# Fitting an antibody to a Rhodococcus protein activator

This site on the Rhodococcus protein activator poses a mixed chemical problem. Its exposed leucines and aromatic rings call for a close-fitting nonpolar cover, while nearby arginines need water or polar partners. The binder is an antibody Fv. All structures and outcomes here are computed, and none is measured.

Target sequence: MTLNLPSRTRTFTTVAAAVAIAGATLGAGSAAAATISPANTAFTAPGTIVVTTPASFGVPVSCSITLSGSTSADGSSASITDAKISGSNRLCGLPQLKNLPWTLTPTSSTTGEVSNVGFSLLGYNCGPATLAGSFDNMTNTLTSSNQPMSGNCTVNSLSVQPNPAFTLS

Starting design: VH: QVQLQETGGGLVQPGGSMKISCVTSGFTLSDYDMSWVRQSPGKGLEWVAEIESKAEGGTTYYAPSVKGRFTVSRDDSQNMVYLQMNNLRAEDTGIYYCAQLDSILRMFLYWGQGTTVTVSS VL: DIVLTQTPLTLPVSPGQRATISCRASQSIVKDKINYLNWYQQKPGQPPKLLVHAAFVLLSGVPARFSGSGSGTDFTLTIHPVEPEDFATYYCQQSYTISLTFGGGTKLEIK

Numbering is sequential along each chain. Initially, the heavy chain's third loop (CDR-H3) meets target Phe57, Gly123 and Tyr124, while heavy-chain Asp33, Glu50 and Glu52 form salt bridges with target Arg8. The light chain covers target Leu91, Leu94 and Leu122, among others.

## 1. Heavy-chain Leu105→Asn / light-chain Lys33→Ile

If these edits go ahead, the starting design is predicted to be roughly matched as a binder, so it stays. Asn105 keeps leucine's contact with target Tyr124 and adds a hydrogen bond, while Ile33 touches target Leu94 as lysine does. The new bond may merely repay the cost of removing water from an amide.

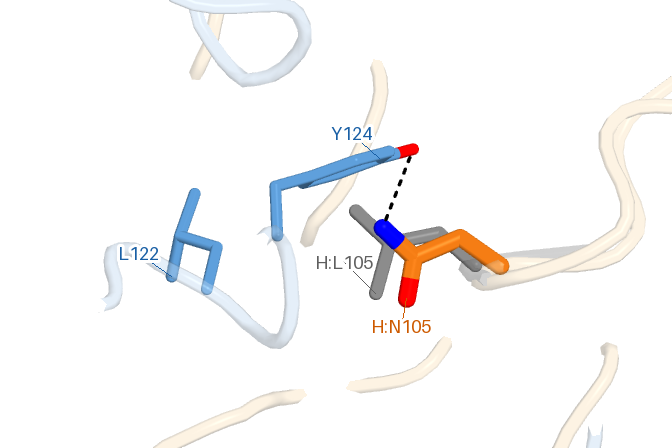
Heavy-chain Leu105→Asn beside target Leu122 and Tyr124, with the old side chain gray, the new one orange and target residues blue. Here and below, any dashes link polar atoms that lie close in one sampled model; the text goes by what most predictions agree on, which may be fewer bonds.

## 2. Light-chain Lys33→Ile / Ser60→Tyr

The forecast for this pair on the target: probable impairment. Ile33 again meets target Leu94. Serine only grazes target Phe57 and Val59, whereas tyrosine rests against Val59. The antibody shifts and loses two salt bridges to target Arg8. Since Ile33 also appears in the neutral first mutant, tyrosine's bulk is the likelier cause.

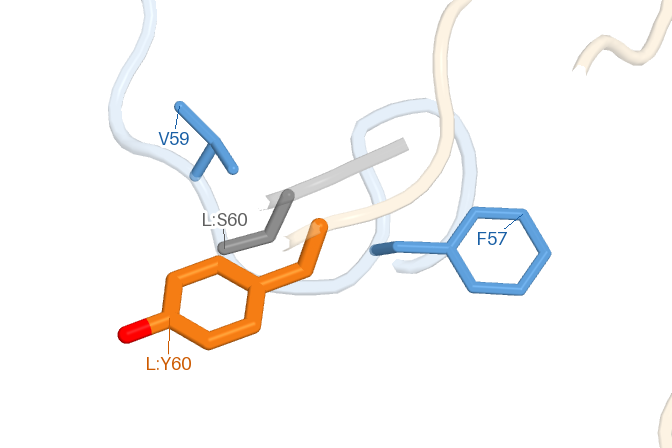
Light-chain Ser60→Tyr beside target Phe57 and Val59.

## 3. Heavy-chain Tyr32→Thr / Ile104→Val

Assuming the binder acquires these edits, the complex is predicted to be more stable, and both are carried forward. Neither residue at position 32 holds a lasting target contact. Valine, one carbon smaller than isoleucine, still lies against target Gly123 and Tyr124 and may fit more comfortably, though either edit could be responsible. The binder moves and sheds the same two Arg8 salt bridges, so they appear dispensable.

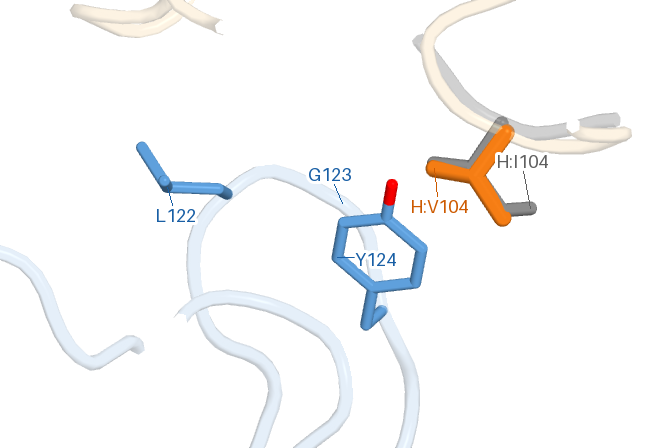
Heavy-chain Ile104→Val beside target Leu122, Gly123 and Tyr124.

## 4. Heavy-chain Leu105→Trp / light-chain Ile34→Met

If these edits are made, the best design so far is expected to remain the better binder. Tryptophan keeps the contact with target Tyr124, reaches Leu122 and hydrogen-bonds to its backbone. Met34, like isoleucine, also touches Leu122. However, the binder shifts and light-chain His53 loses its packing against target Ala55, suggesting that crowding around Leu122 disturbs the fit nearby.

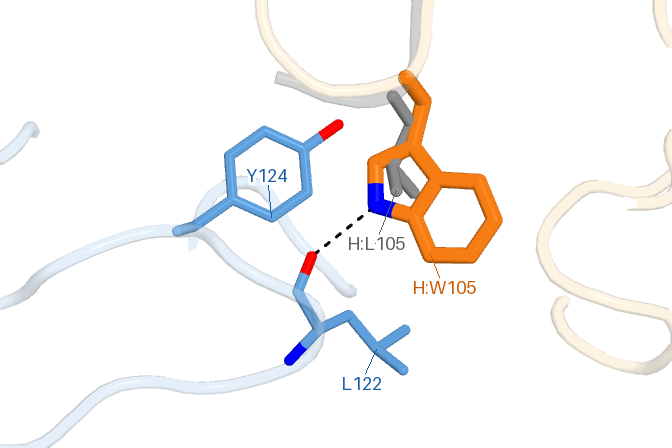
Heavy-chain Leu105→Trp beside target Leu122 and Tyr124.

## 5. Heavy-chain Val104→Phe / light-chain Phe56→Tyr

The prediction for this pair: probable severe impairment. Beforehand, Val104 meets target Gly123 and Tyr124, and Phe56 covers the target's helical Arg90 and Leu91 along with Leu94. The mutant cannot be placed reliably, so its contacts are unknown. A ring may be too large at 104, or the new hydroxyl may be poorly suited to the leucines.

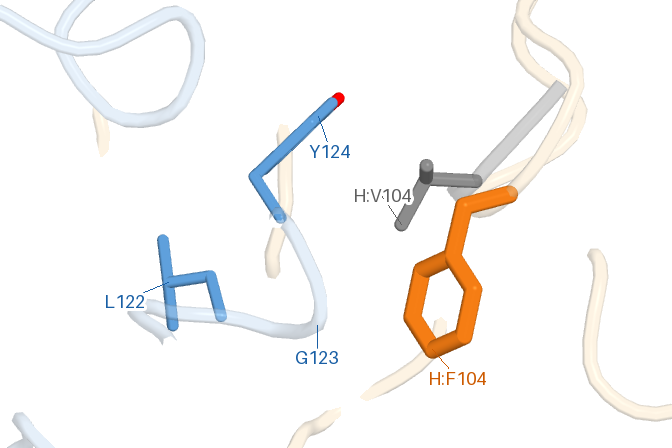
Heavy-chain Val104→Phe near target Leu122, Gly123 and Tyr124, with the mutant overlaid on the earlier design's pose.

## 6. Heavy-chain Asp102→Ile / light-chain Lys33→Arg

Assuming the binder takes on this pair, the modelled complex is far less stable. Aspartate both touches and hydrogen-bonds to target Tyr124; isoleucine's side chain cannot make that bond and hardly reaches the residue. Arg33 trades lysine's contact with target Leu94 for a hydrogen bond to the Gly93 backbone. As the binder moves, heavy-chain Leu105 also leaves Tyr124. A loosened hold on that tyrosine plausibly explains much of the loss.

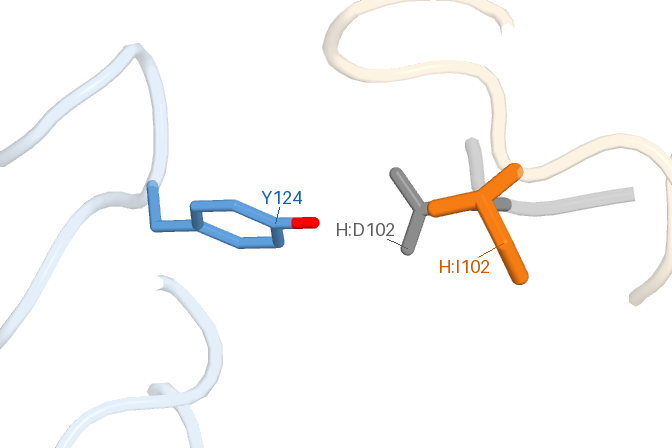
Heavy-chain Asp102→Ile beside target Tyr124.

## 7. Heavy-chain Tyr110→Ile / light-chain Val57→Ala

If these edits go ahead, the best design so far is predicted to be much the better binder. Val57 brushes target Ala55, Ser56, Leu91 and Leu122, whereas alanine makes no lasting contact. Neither does position 110, before or after. The binder shifts, gaining a salt bridge from heavy-chain Asp33 to target Arg10. These contacts do not explain so large a decline.

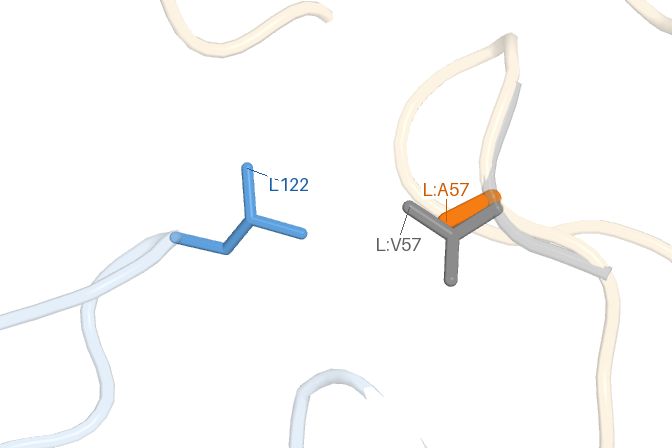
Light-chain Val57→Ala near target Leu122, with the old binder overlaid on the new pose.

## 8. Light-chain Phe56→Trp / Ser60→Lys

The computed effect on target binding: probable impairment. Tryptophan covers target Arg90, Leu91 and Leu94 as phenylalanine does, and lysine rests on target Val59, which serine only skims. The binder shifts, perhaps to accommodate the larger side chains. As in the second mutant, filling out position 60 accompanies a poorer prediction.

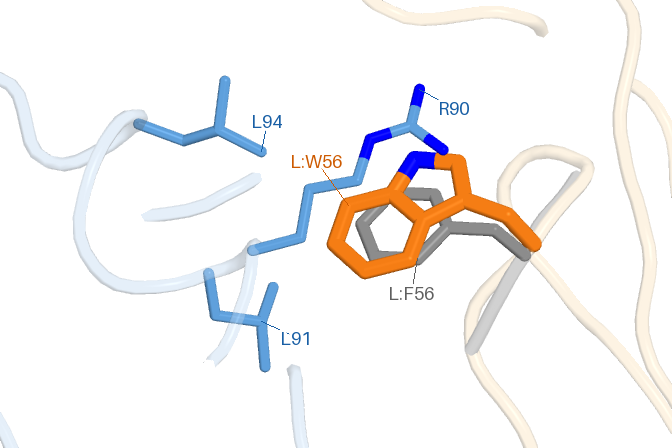
Light-chain Phe56→Trp beside target Arg90, Leu91 and Leu94, with the old binder overlaid on the new pose.

## 9. Heavy-chain Val104→Ile / light-chain Ile29→Val

Assuming the binder acquires both, the complex is expected to be less stable. The restored isoleucine meets target Gly123 and Tyr124 as valine does, in a shifted pose, and position 29 has no persistent target contact in either form. This fits a preference for valine at 104, although Val29 could alter its own loop's shape.

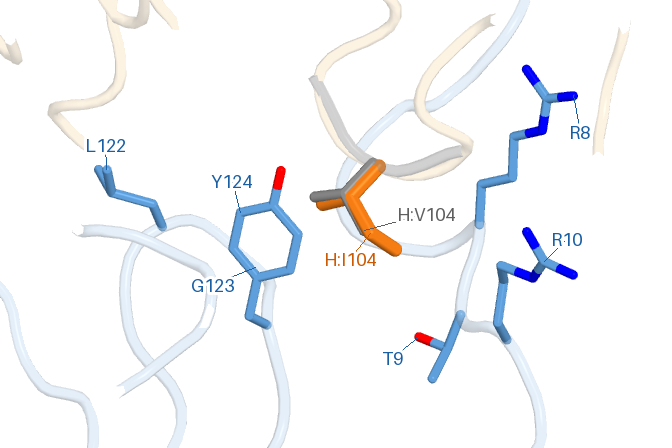
Heavy-chain Val104→Ile near target Arg8 to Arg10 and Leu122 to Tyr124, with the old binder overlaid on the new pose.

## 10. Heavy-chain Val104→Leu / light-chain Leu59→Gln

If this pair goes in, the best design so far keeps its predicted advantage. Leu104 retains the contacts with target Gly123 and Tyr124, and Gln59 the one with target Phe57. The repositioned heavy chain gains salt bridges to target Arg8 and Arg10, but packing is lost between heavy-chain Asp102 and Tyr124, and between light-chain His53 and target Ala55. That close fit may matter more than the added charge pairs.

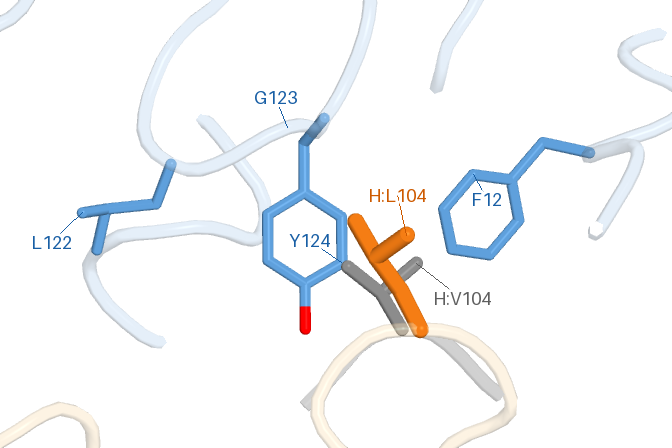
Heavy-chain Val104→Leu near target Phe12, Leu122, Gly123 and Tyr124, with the old binder overlaid on the new pose.

## 11. Heavy-chain Leu105→Pro / light-chain His53→Ile

The forecast for these edits: probable major impairment. Leu105 normally leans on target Tyr124, while the framework residue His53 touches target Ala55 and hydrogen-bonds to its backbone. No trustworthy arrangement emerges for the mutant. Proline may distort CDR-H3, and isoleucine cannot supply histidine's side-chain hydrogen bond.

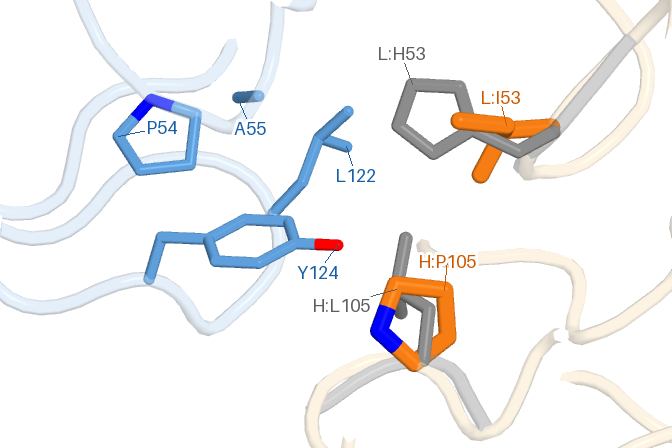
Light-chain His53→Ile / heavy-chain Leu105→Pro near target Pro54, Ala55, Leu122 and Tyr124, with the mutant overlaid on the earlier design's pose.

## 12. Heavy-chain Leu105→Pro / light-chain Ala54→Asn

Assuming these edits are adopted, the predicted complex is much less stable. Leu105 and Ala54 ordinarily touch target Tyr124 and Leu122 respectively, but the mutant's placement is again uncertain. The shared proline is a natural suspect, though a larger, polar residue facing Leu122 could also be costly.

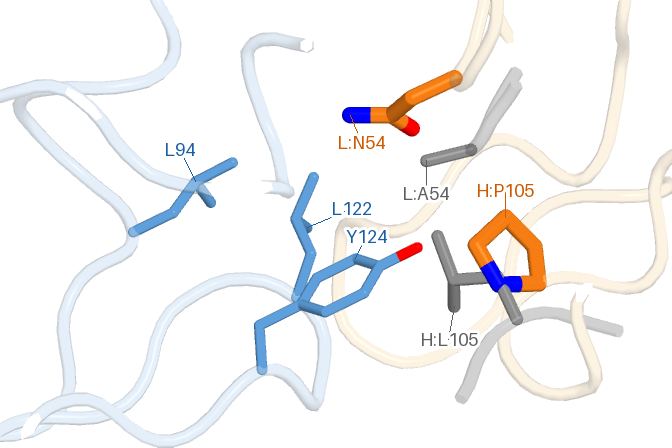
Heavy-chain Leu105→Pro / light-chain Ala54→Asn with target Leu94, Leu122 and Tyr124.

## 13. Light-chain Leu59→Arg / Ser99→Pro

If these edits go ahead, the best design so far is predicted to be far outperformed, and both are carried forward. Arginine keeps leucine's contact with target Phe57, where its positive charge could interact favorably with the ring. Position 99 has no lasting target contact either way, but proline may stiffen its loop. The binder shifts, and heavy-chain Glu56 gains packing and a salt bridge with target Arg10. Neither edit can be credited alone.

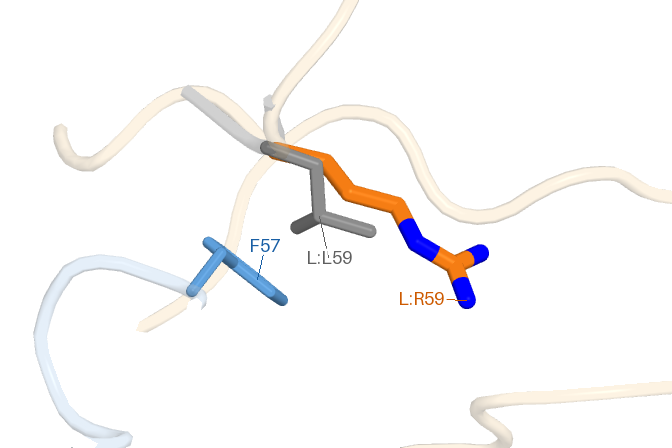
Light-chain Leu59→Arg beside target Phe57, with the old binder overlaid on the new pose.

## 14. Heavy-chain Ser53→Tyr / light-chain Tyr36→Ile

The prediction for this pair on the target: probable impairment. In the best design so far, neither position consistently touches the target. Tyr53 now meets target Arg10, and Ile36 target Leu3, but heavy-chain Glu56 loses its packing and salt bridge with Arg10. Tyrosine may be displacing a better partner for that arginine.

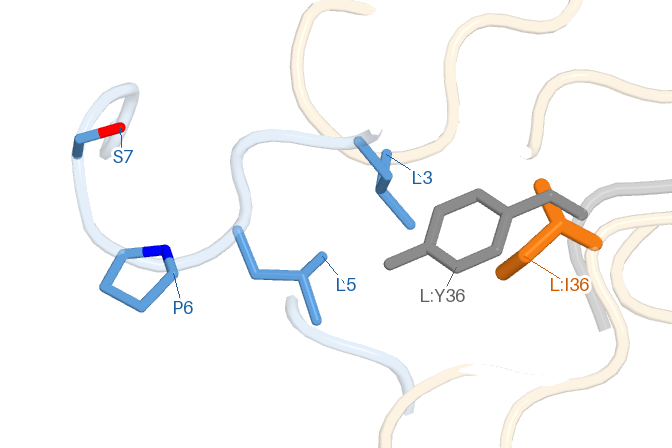
Light-chain Tyr36→Ile near target Leu3, Leu5, Pro6 and Ser7.

## What this target wants

The best design overall is mutant 13, predicted to bind far better than the start. It carries heavy-chain Tyr32→Thr / Ile104→Val and light-chain Leu59→Arg / Ser99→Pro.

Final design: VH: QVQLQETGGGLVQPGGSMKISCVTSGFTLSDTDMSWVRQSPGKGLEWVAEIESKAEGGTTYYAPSVKGRFTVSRDDSQNMVYLQMNNLRAEDTGIYYCAQLDSVLRMFLYWGQGTTVTVSS VL: DIVLTQTPLTLPVSPGQRATISCRASQSIVKDKINYLNWYQQKPGQPPKLLVHAAFVLRSGVPARFSGSGSGTDFTLTIHPVEPEDFATYYCQQSYTIPLTFGGGTKLEIK

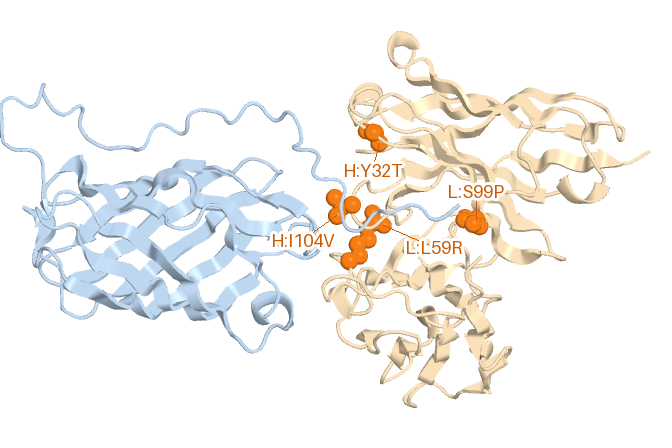
The whole final complex, with the target pale blue, the binder pale orange and side chains that differ from the start as orange spheres.

In the heavy chain, the predictions favor surrounding target Tyr124 with a hydrogen-bonding aspartate at 102, a compact valine at 104 and leucine at 105, where asparagine also seems tolerated. An acidic residue at 56 suits target Arg10.

In the light chain, they favor nonpolar Ile34 and Ala54 against target Leu122, and Phe56 and Val57 around target Leu91. His53 supplies a hydrogen bond to the target's Ala55 backbone, and Arg59, favored together with Pro99, rests against target Phe57.

Because the edits come in pairs, individual preferences remain inferences. The predictions discourage extra bulk at heavy-chain 104 or light-chain 56 and 60, proline or tryptophan at heavy-chain 105, and trimming light-chain Val57. They also weigh against removing the hydrogen bonds to target Tyr124 and Ala55, or trading the packing there for new contacts elsewhere.